Substitutions in a minibinder designed against endoribonuclease YbeY

The starting design was a 70-residue minibinder that laid a short strand alongside a strand of its target, endoribonuclease YbeY from Burkholderiaceae, and rested helices on the neighbouring surface. All structures and outcomes were computed, and no binding was measured.

Target: MNKLPSIELQYASAALKNKVMSIASEKEIGQWAKKCFTNFGRITVRFINKAEAHDLNLFFRGFDKPSNVLTFPYHSKDEAIDADIVLCMPIVCLEAKVQGKSVKDHLAHLLIHGCLHAQGHDHMSKTQTKKMEALEIKLLASIGIGNPY

Starting design: MPSDDSFSLRDSVRELYRELHGVESLDAEDERRVEAAYEEAKELLRSLIRSGRRQAYEPVFELIISLARQ

Backbone model:
């Protein structure tokens, strides 16, 4: 069995926790994240509202809008996994509705997207974008979710 | 195109160090100083993210600048 990171889930409020648990169990969410890694370590996934997401995106990224997911990797390529991933649940829900996807499928996709960033994947070029999307499609398929692209 | 949706503190400290010291490349001592500054800033950033204390983010930038000047 490959080494896997421990996954900690955090919720900015009780309402966010209730919302997320209505979509997926903590066990399911943890397993989605673990599928992205082949090394041990620690990942914290924090579910937040738009105001917190906006402040993080503005301060750390310079964009005056909330992001759907934002990743803070702390480890180098060959170190044990260490990262924080923040997910803005109102944006996840809105995007799922607009795109005609279930919220569960979209949440899983964005979490996997954030986990790939935690490993140093990027989409700054067309080649990097296609490579990252291919990995996302493969990982989503492994949990029974169709190609989101 | 998806926007860049990650923030690497280590890369940010390294880049700020280069800018403050006016260098394009870092020798082994520079990398050691960058790593020490990064490790200190990392604990502050992790604490702020995990606590959700949104109005306290400015001190992270000030700490990064202070540590990178060493």
């Amino acid at each position: 069995m490959n080494k896997l990171p421990s996954i900690e889930l955090q919720y900015a409020s009780a309402a966010l926790k209730n919302k997320v648990m209505s979509i997926a169990s903590e066990k399911e969410i943890g397993q989605w994240a673990k599928k992205c890694f082949t090394n041990f370590g620690r990942i914290t996934v924090r579910f937040i509202n738009k105001a917190e997401a906006h402040d993080l995106n503005l301060f750390f990224r310079g964009f005056d809008k909330p992001s759907n997911v934002l990743t803070f990797p702390y480890h180098s390529k060959d170190e044990a996994i260490d990262a924080d991933i923040v997910l803005c649940m109102p944006i996840v829900c809105l995007e799922a509705k607009v795109q005609g996807k279930s919220v569960k499928d979209h949440l899983a996709h964005l979490l996997i997207h954030g986990c790939l960033h935690a490993q140093g994947h990027d989409h700054m070029s067309k080649t990097q974008t296609k490579k990252m999307e291919a990995l996302e499609i493969k990982l989503l398929a492994s949990i029974g979710i169709g190609n989101p692209y | 195109m998806p926007s860049d949706d990650s923030f690497s503190l280590r890369d940010s400290v390294r880049e700020l160090y280069r800018e403050l010291h006016g260098v394009e490349s870092l020798d082994a001592e520079d990398e050691r100083r960058v790593e020490a500054a990064y490790e200190e800033a990392k604990e502050l950033l992790r604490s702020l993210i995990r606590s959700g204390r949104r109005q306290a983010y400015e001190p992270v930038f000030e700490l990064i600048i202070s540590l990178a000047r060493q």

The binder's strand paired with the target's Thr71 and placed Phe7 against the target's Phe60 and Phe72. Its second helix ran past the target's Tyr74 and Asp84, while its third covered the target's Asp55, Leu56 and Phe59. Each mutant was made from, and compared with, the best binder so far, called the working design.

With leucine in place of Phe7 and methionine in place of Arg10, predicted affinity fell. Leucine kept the contacts of Phe7, but methionine lost arginine's salt bridge to the target's Glu79 and hydrogen bond to its Tyr74 backbone. Either the smaller side chain at 7 or the lost polar contacts could have been responsible.

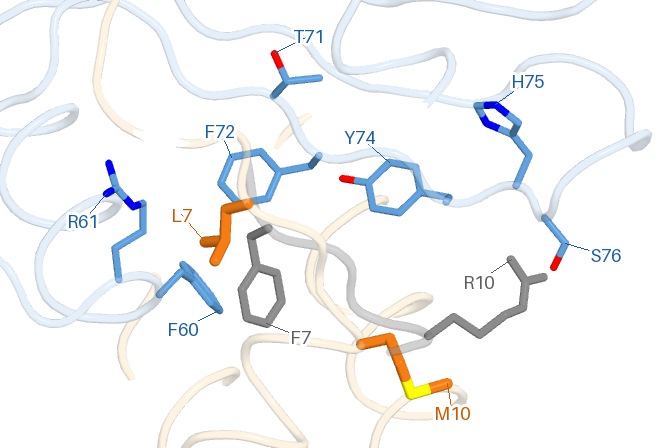
Leucine for Phe7 and methionine for Arg10 near the target's Phe60, Phe72 and Tyr74, with old side chains gray, new ones orange and target residues blue. Only one of the repeated predictions is pictured each time, with dashes for its possible hydrogen bonds; the discussion ignores those that don't recur across predictions.

Phenylalanine in place of Tyr38 came out ahead in the prediction and entered the working design. This second-helix ring still lay against the target's Tyr74 but no longer hydrogen-bonded to its backbone. A partly buried hydroxyl may not have repaid the cost of shedding water.

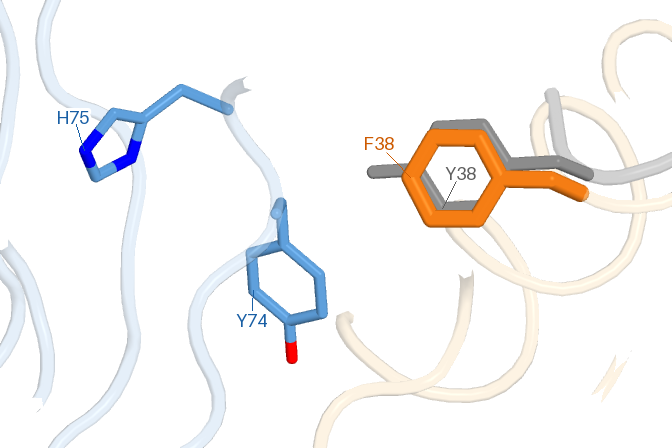
Phenylalanine for Tyr38 beside the target's Tyr74 and His75.

Isoleucine in place of Ser6, tyrosine in place of Arg10 and tyrosine in place of Phe38 were together expected to hurt. Isoleucine added contact with the target's Pro73, but Tyr10 found no stable partner, and Tyr38 regained its backbone hydrogen bond while losing its packing on the target's Tyr74. Losing Arg10 and reversing the earlier gain were plausible causes.

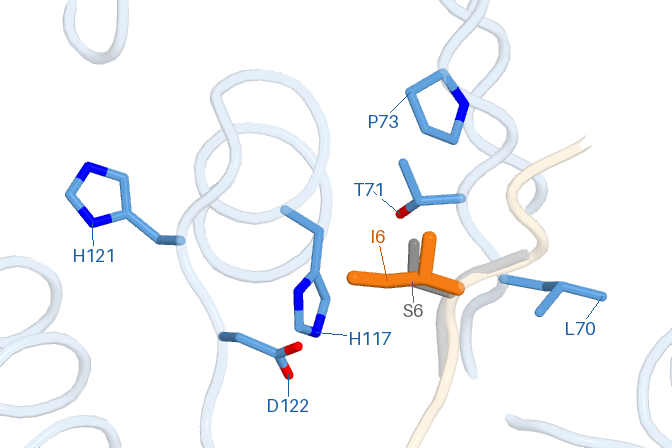
Isoleucine for Ser6 near the target's Pro73 and His117.

Predicted affinity rose with valine in place of Ser6 and glutamine in place of Arg50, and both were kept. Valine, well suited to a strand, touched the target's Pro73 as well as His117. Glutamine gave up a salt bridge to the target's Asp84 but hydrogen-bonded to its Gln10, Thr44 and Asp84, and removed a positive charge near its Arg42. Either substitution may have contributed.

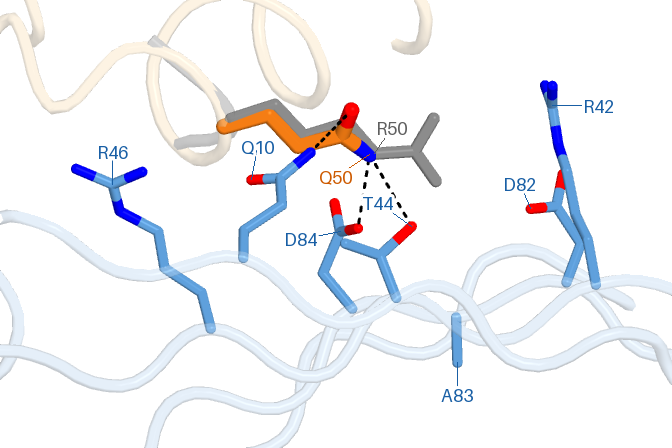
Glutamine for Arg50 among the target's Gln10, Arg42, Thr44 and Asp84.

Phenylalanine in place of both Ile49 and Gln50 was predicted to diminish binding. Phe49 extended its packing to the target's Arg46, Leu56 and Val86, but Phe50 lost glutamine's hydrogen bonds. Added bulk apparently could not compensate on this polar patch.

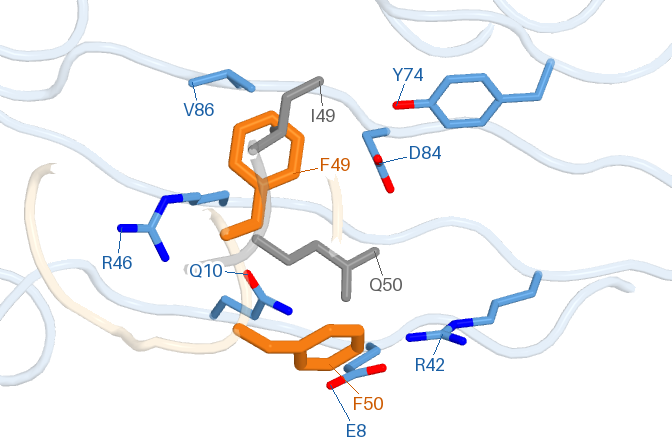
Phenylalanines for Ile49 and Gln50 near the target's Gln10, Arg46, Asp84 and Val86.

Valine in place of Glu58 and isoleucine in place of Phe61 left predicted affinity essentially unchanged and were not retained. In the third helix, isoleucine took over the contact with the target's Phe59, which valine only grazed. An aromatic ring at 61 thus seemed dispensable.

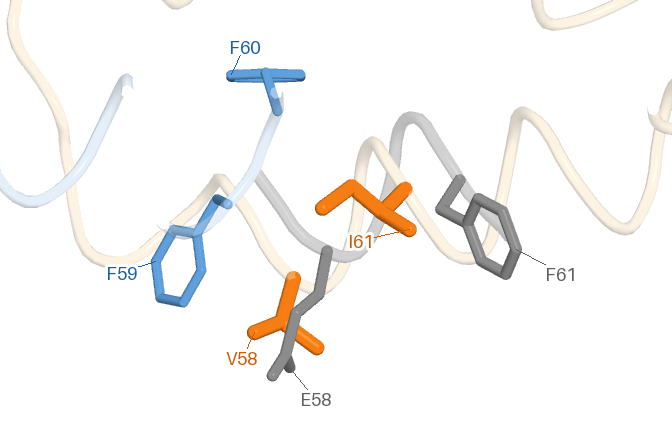
Valine for Glu58 and isoleucine for Phe61 beside the target's Phe59 and Phe60.

Glycine in place of Ser3 made no appreciable difference to the prediction, and serine stayed. This loop residue had brushed the target's Asn68 and now brushed its Asp122 and Met124, with no firm hold in either case.

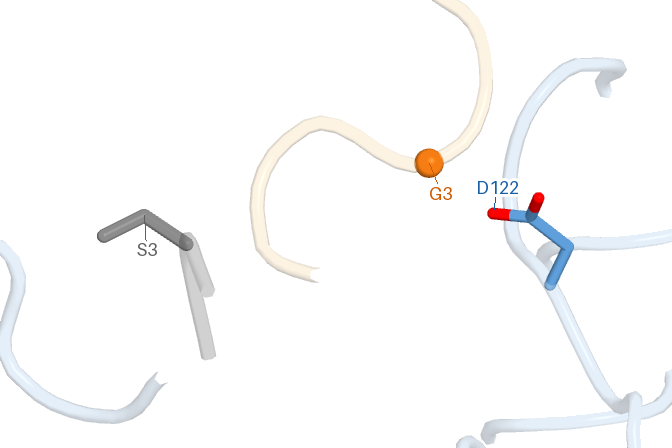
Glycine for Ser3 near the target's Asp122, with the old binder laid onto the new pose.

A mutant with asparagine in place of Asp5, glutamate in place of Arg46 and asparagine in place of Ile49 came out far behind in the prediction. No reliable binding arrangement emerged, so new contacts could not be assessed. The old residues had formed salt bridges to the target's Arg61 and Asp82 and packed against its Phe72. Charge reversal near Asp82 and a polar group at a hydrophobic site were possible causes.

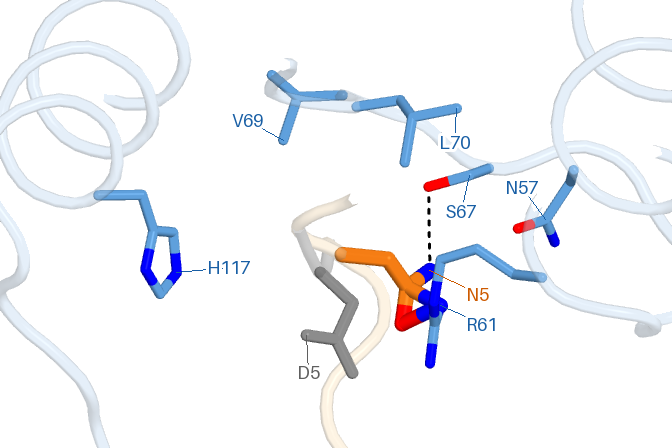
Asparagine for Asp5 near the target's Arg61, Val69 and Leu70.

Glycine in place of Asp5, threonine in place of Ser8 and proline in place of Glu58 were predicted to boost binding greatly, and all joined the working design. Glycine gave up the salt bridge to the target's Arg61 but paired its backbone with the target's Val69 as well as Thr71. Threonine settled against the target's Pro73, and proline kept the contact with its Phe59. The binder's Ser3 also gained a backbone bond to the target's Asn68, and Asp4 a hydrogen bond to its His123. Removing a side chain may have let the strand lie closer, though no substitution was tested alone.

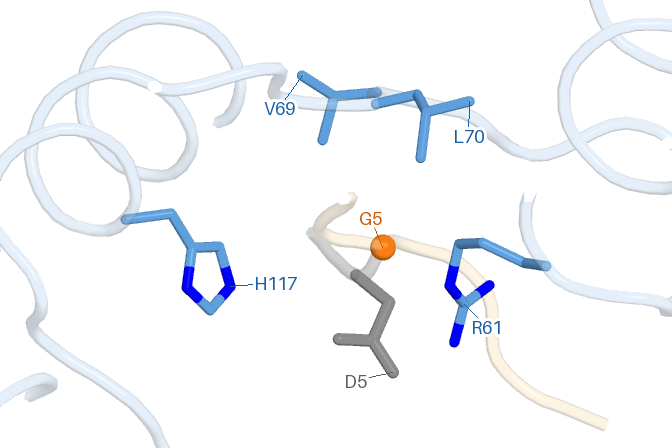
Glycine for Asp5 beside the target's Arg61, Val69 and Leu70.

With tyrosine in place of Met1 and leucine in place of both Asp4 and Val6, predicted affinity fell. Tyr1 made no lasting contact, and Leu6 added the target's Thr71 to valine's partners. Leu4 lost aspartate's hydrogen bonds to the target's His113, His117 and His123, the likeliest cost, since a hydrocarbon side chain cannot form them.

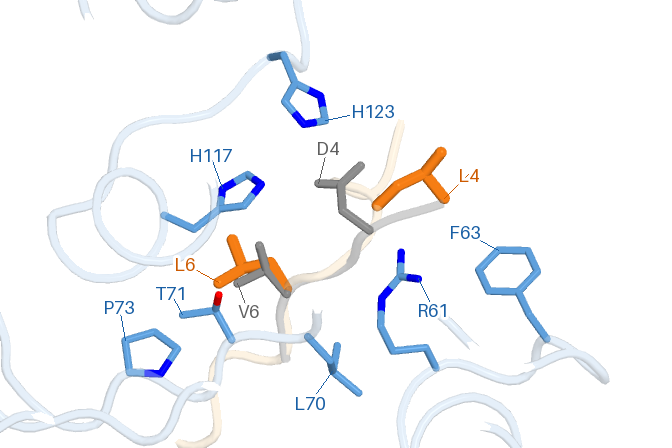
Leucines for Asp4 and Val6 near the target's Pro73, His117 and His123, with the old binder laid onto the new pose.

Glycine in place of Ser3 and leucine in place of Phe61 were expected to help, and both were carried forward. Glycine preserved the backbone bond to the target's Asn68, which the binder's Pro2 now also engaged. Leucine reached the target's Phe60 as well as Phe59. Glycine had been neutral earlier, but before the strand pairing lengthened, so the credit could not be assigned.

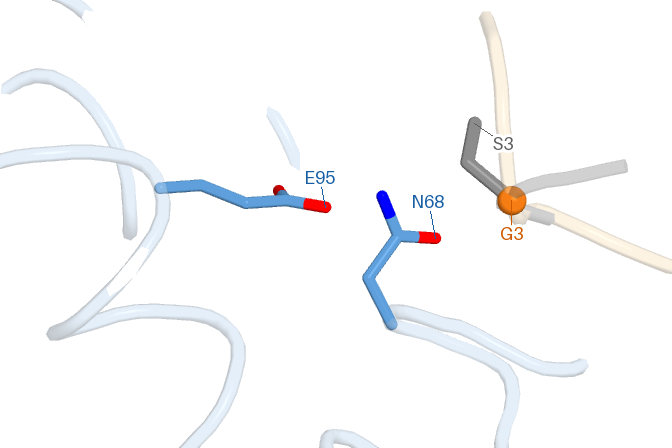
Glycine for Ser3 near the target's Asn68 and Glu95.

Tryptophan in place of Phe7, threonine in place of Ile49 and phenylalanine in place of Tyr57 lowered predicted affinity sharply. Tryptophan added a hydrogen bond to the target's Phe60 backbone, but threonine lost the packing on its Phe72 and Asp84. Phe57 exchanged the target's Asp55 for Phe60. Thinner packing at 49 may have been part of the cost.

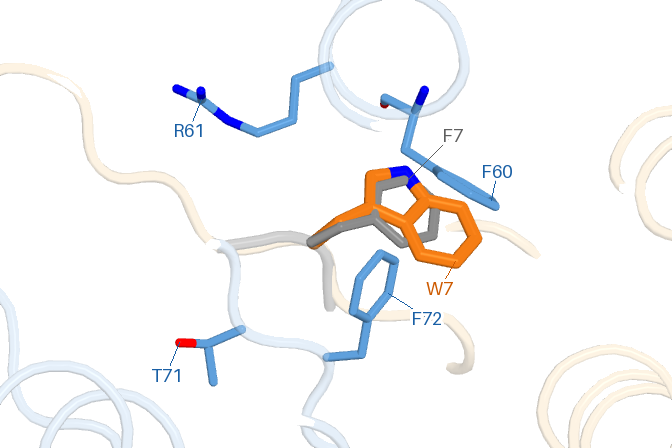
Tryptophan for Phe7 among the target's Phe60, Arg61, Thr71 and Phe72.

Serine in place of Gly3 and proline in place of Asp4 came out far behind in the prediction. Proline touched the target's Val69 and His113 but offered no hydrogen bonds to the histidines. Both positions lost their bonds to the target's Asn68, and the binder's Met1 left the target's His109, Leu110 and His113. Since serine had previously made the Asn68 bond, proline was the more likely cause.

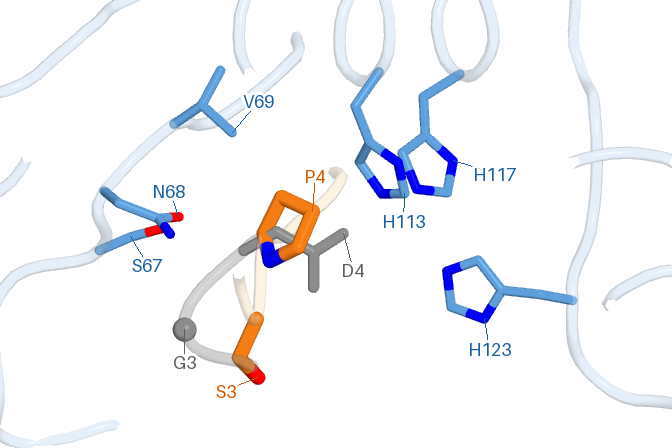
Serine for Gly3 and proline for Asp4 near the target's Asn68, His113, His117 and His123.

Phenylalanine in place of Tyr57, this time alone, was predicted to diminish binding greatly. The ring kept the target's Asp55, Leu56 and Phe59 and gained Phe60, while the binder's Leu61 lost that same residue. The hydroxyl had shown no steady hydrogen bond, so the contacts did not explain so large a loss.

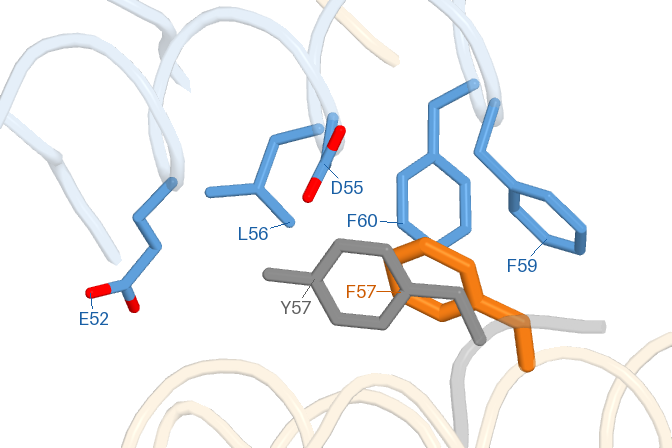
Phenylalanine for Tyr57 among the target's Asp55, Leu56, Phe59 and Phe60.

With valine in place of Ile49, predicted affinity dropped steeply. Valine still touched the target's Phe72 and Asp84, but the backbone hydrogen bond to its Arg46 disappeared, as did the salt bridge from the binder's Lys42 to the target's Asp82. The shorter side chain may have altered how the helix sat.

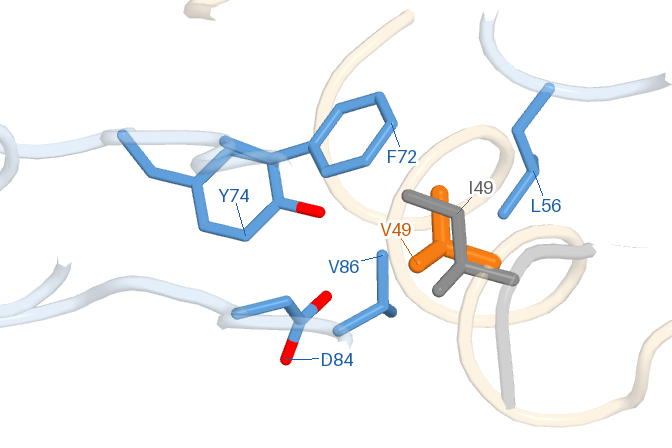
Valine for Ile49 near the target's Leu56, Phe72 and Asp84.

Serine in place of Gly3, proline in place of Asp4 and leucine in place of Ala68 were expected to hurt considerably. The binder's position 68 had no steady target contact before or after. The N-terminal loop again lost its hydrogen bonds and Met1 packing, which probably accounted for the result.

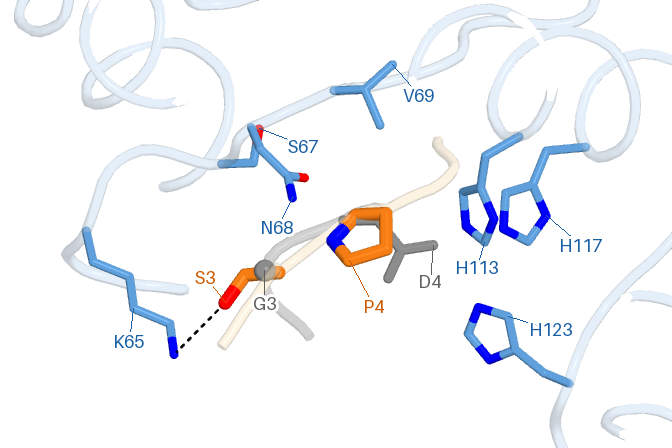
Serine for Gly3 and proline for Asp4 near the target's Ser67, Asn68, Val69 and His113.

Threonine in place of Gly3 and tyrosine in place of Pro58 fell far behind in the prediction. Threonine kept the backbone bond and added hydrogen bonds to the target's Asn68 and Glu95, while tyrosine still lay against its Phe59. The binder's Pro2 and Gln50 lost bonds to the target's Asn68 and Thr44, respectively, but the size of the drop remained unexplained.

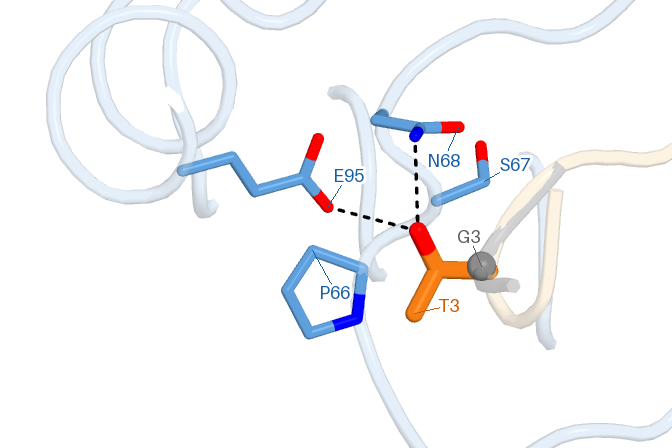
Threonine for Gly3 beside the target's Asn68 and Glu95.

Serine in place of Gly3, proline in place of Asp4 and tyrosine in place of Pro58 brought a large fall in predicted affinity. The loop lost its hold on the target's Asn68 and histidines, and Tyr58 scarcely reached the target's Phe59. This repeated the pattern of the other Pro4 mutants.

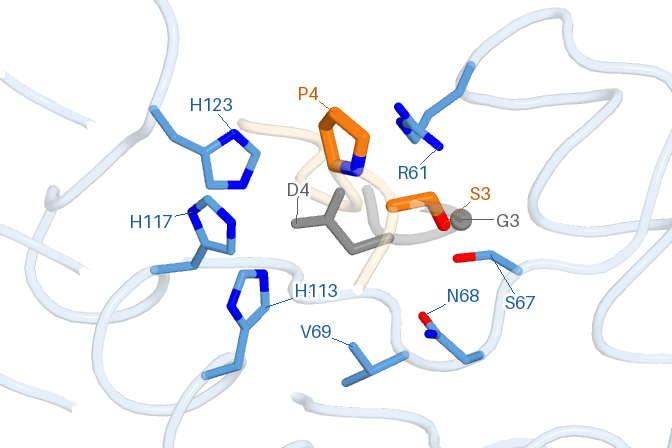
Serine for Gly3 and proline for Asp4 near the target's Arg61, Asn68 and His123.

The best design overall carried Gly3, Gly5, Val6, Thr8, Phe38, Gln50, Pro58 and Leu61. It came out far ahead of the start in the prediction, with a confidently modelled interface.

Final design: MPGDGVFTLRDSVRELYRELHGVESLDAEDERRVEAAFEEAKELLRSLIQSGRRQAYPPVLELIISLARQ

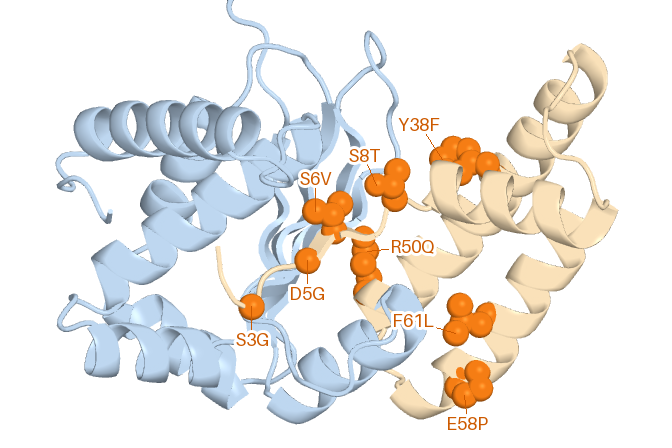
The final complex, with the target pale blue, the binder pale orange and side chains that differ from the start as orange spheres.

The predictions favored a binder whose backbone followed the target's Asn68 to Thr71, with glycines at 3 and 5 and aspartate at 4 facing the target's histidines. They favored Val6 and Thr8 against the target's Pro73, Phe7 against its Phe60 and Phe72, and Arg10 near its Glu79. In the helices, the preferred residues were Phe38 on the target's Tyr74, Lys42 and Arg46 near its Asp82, Ile49 on its Phe72, and neutral, polar Gln50 by its Thr44 and Asp84. Tyr57, Pro58 and Leu61 covered the target's Phe59. The clearest substitutions to avoid were valine at 49 and phenylalanine at 57, each predicted to be very costly alone. Replacing Asp4, Arg10 or Ile49, or putting tyrosine at 58, was disfavored in every combination tried.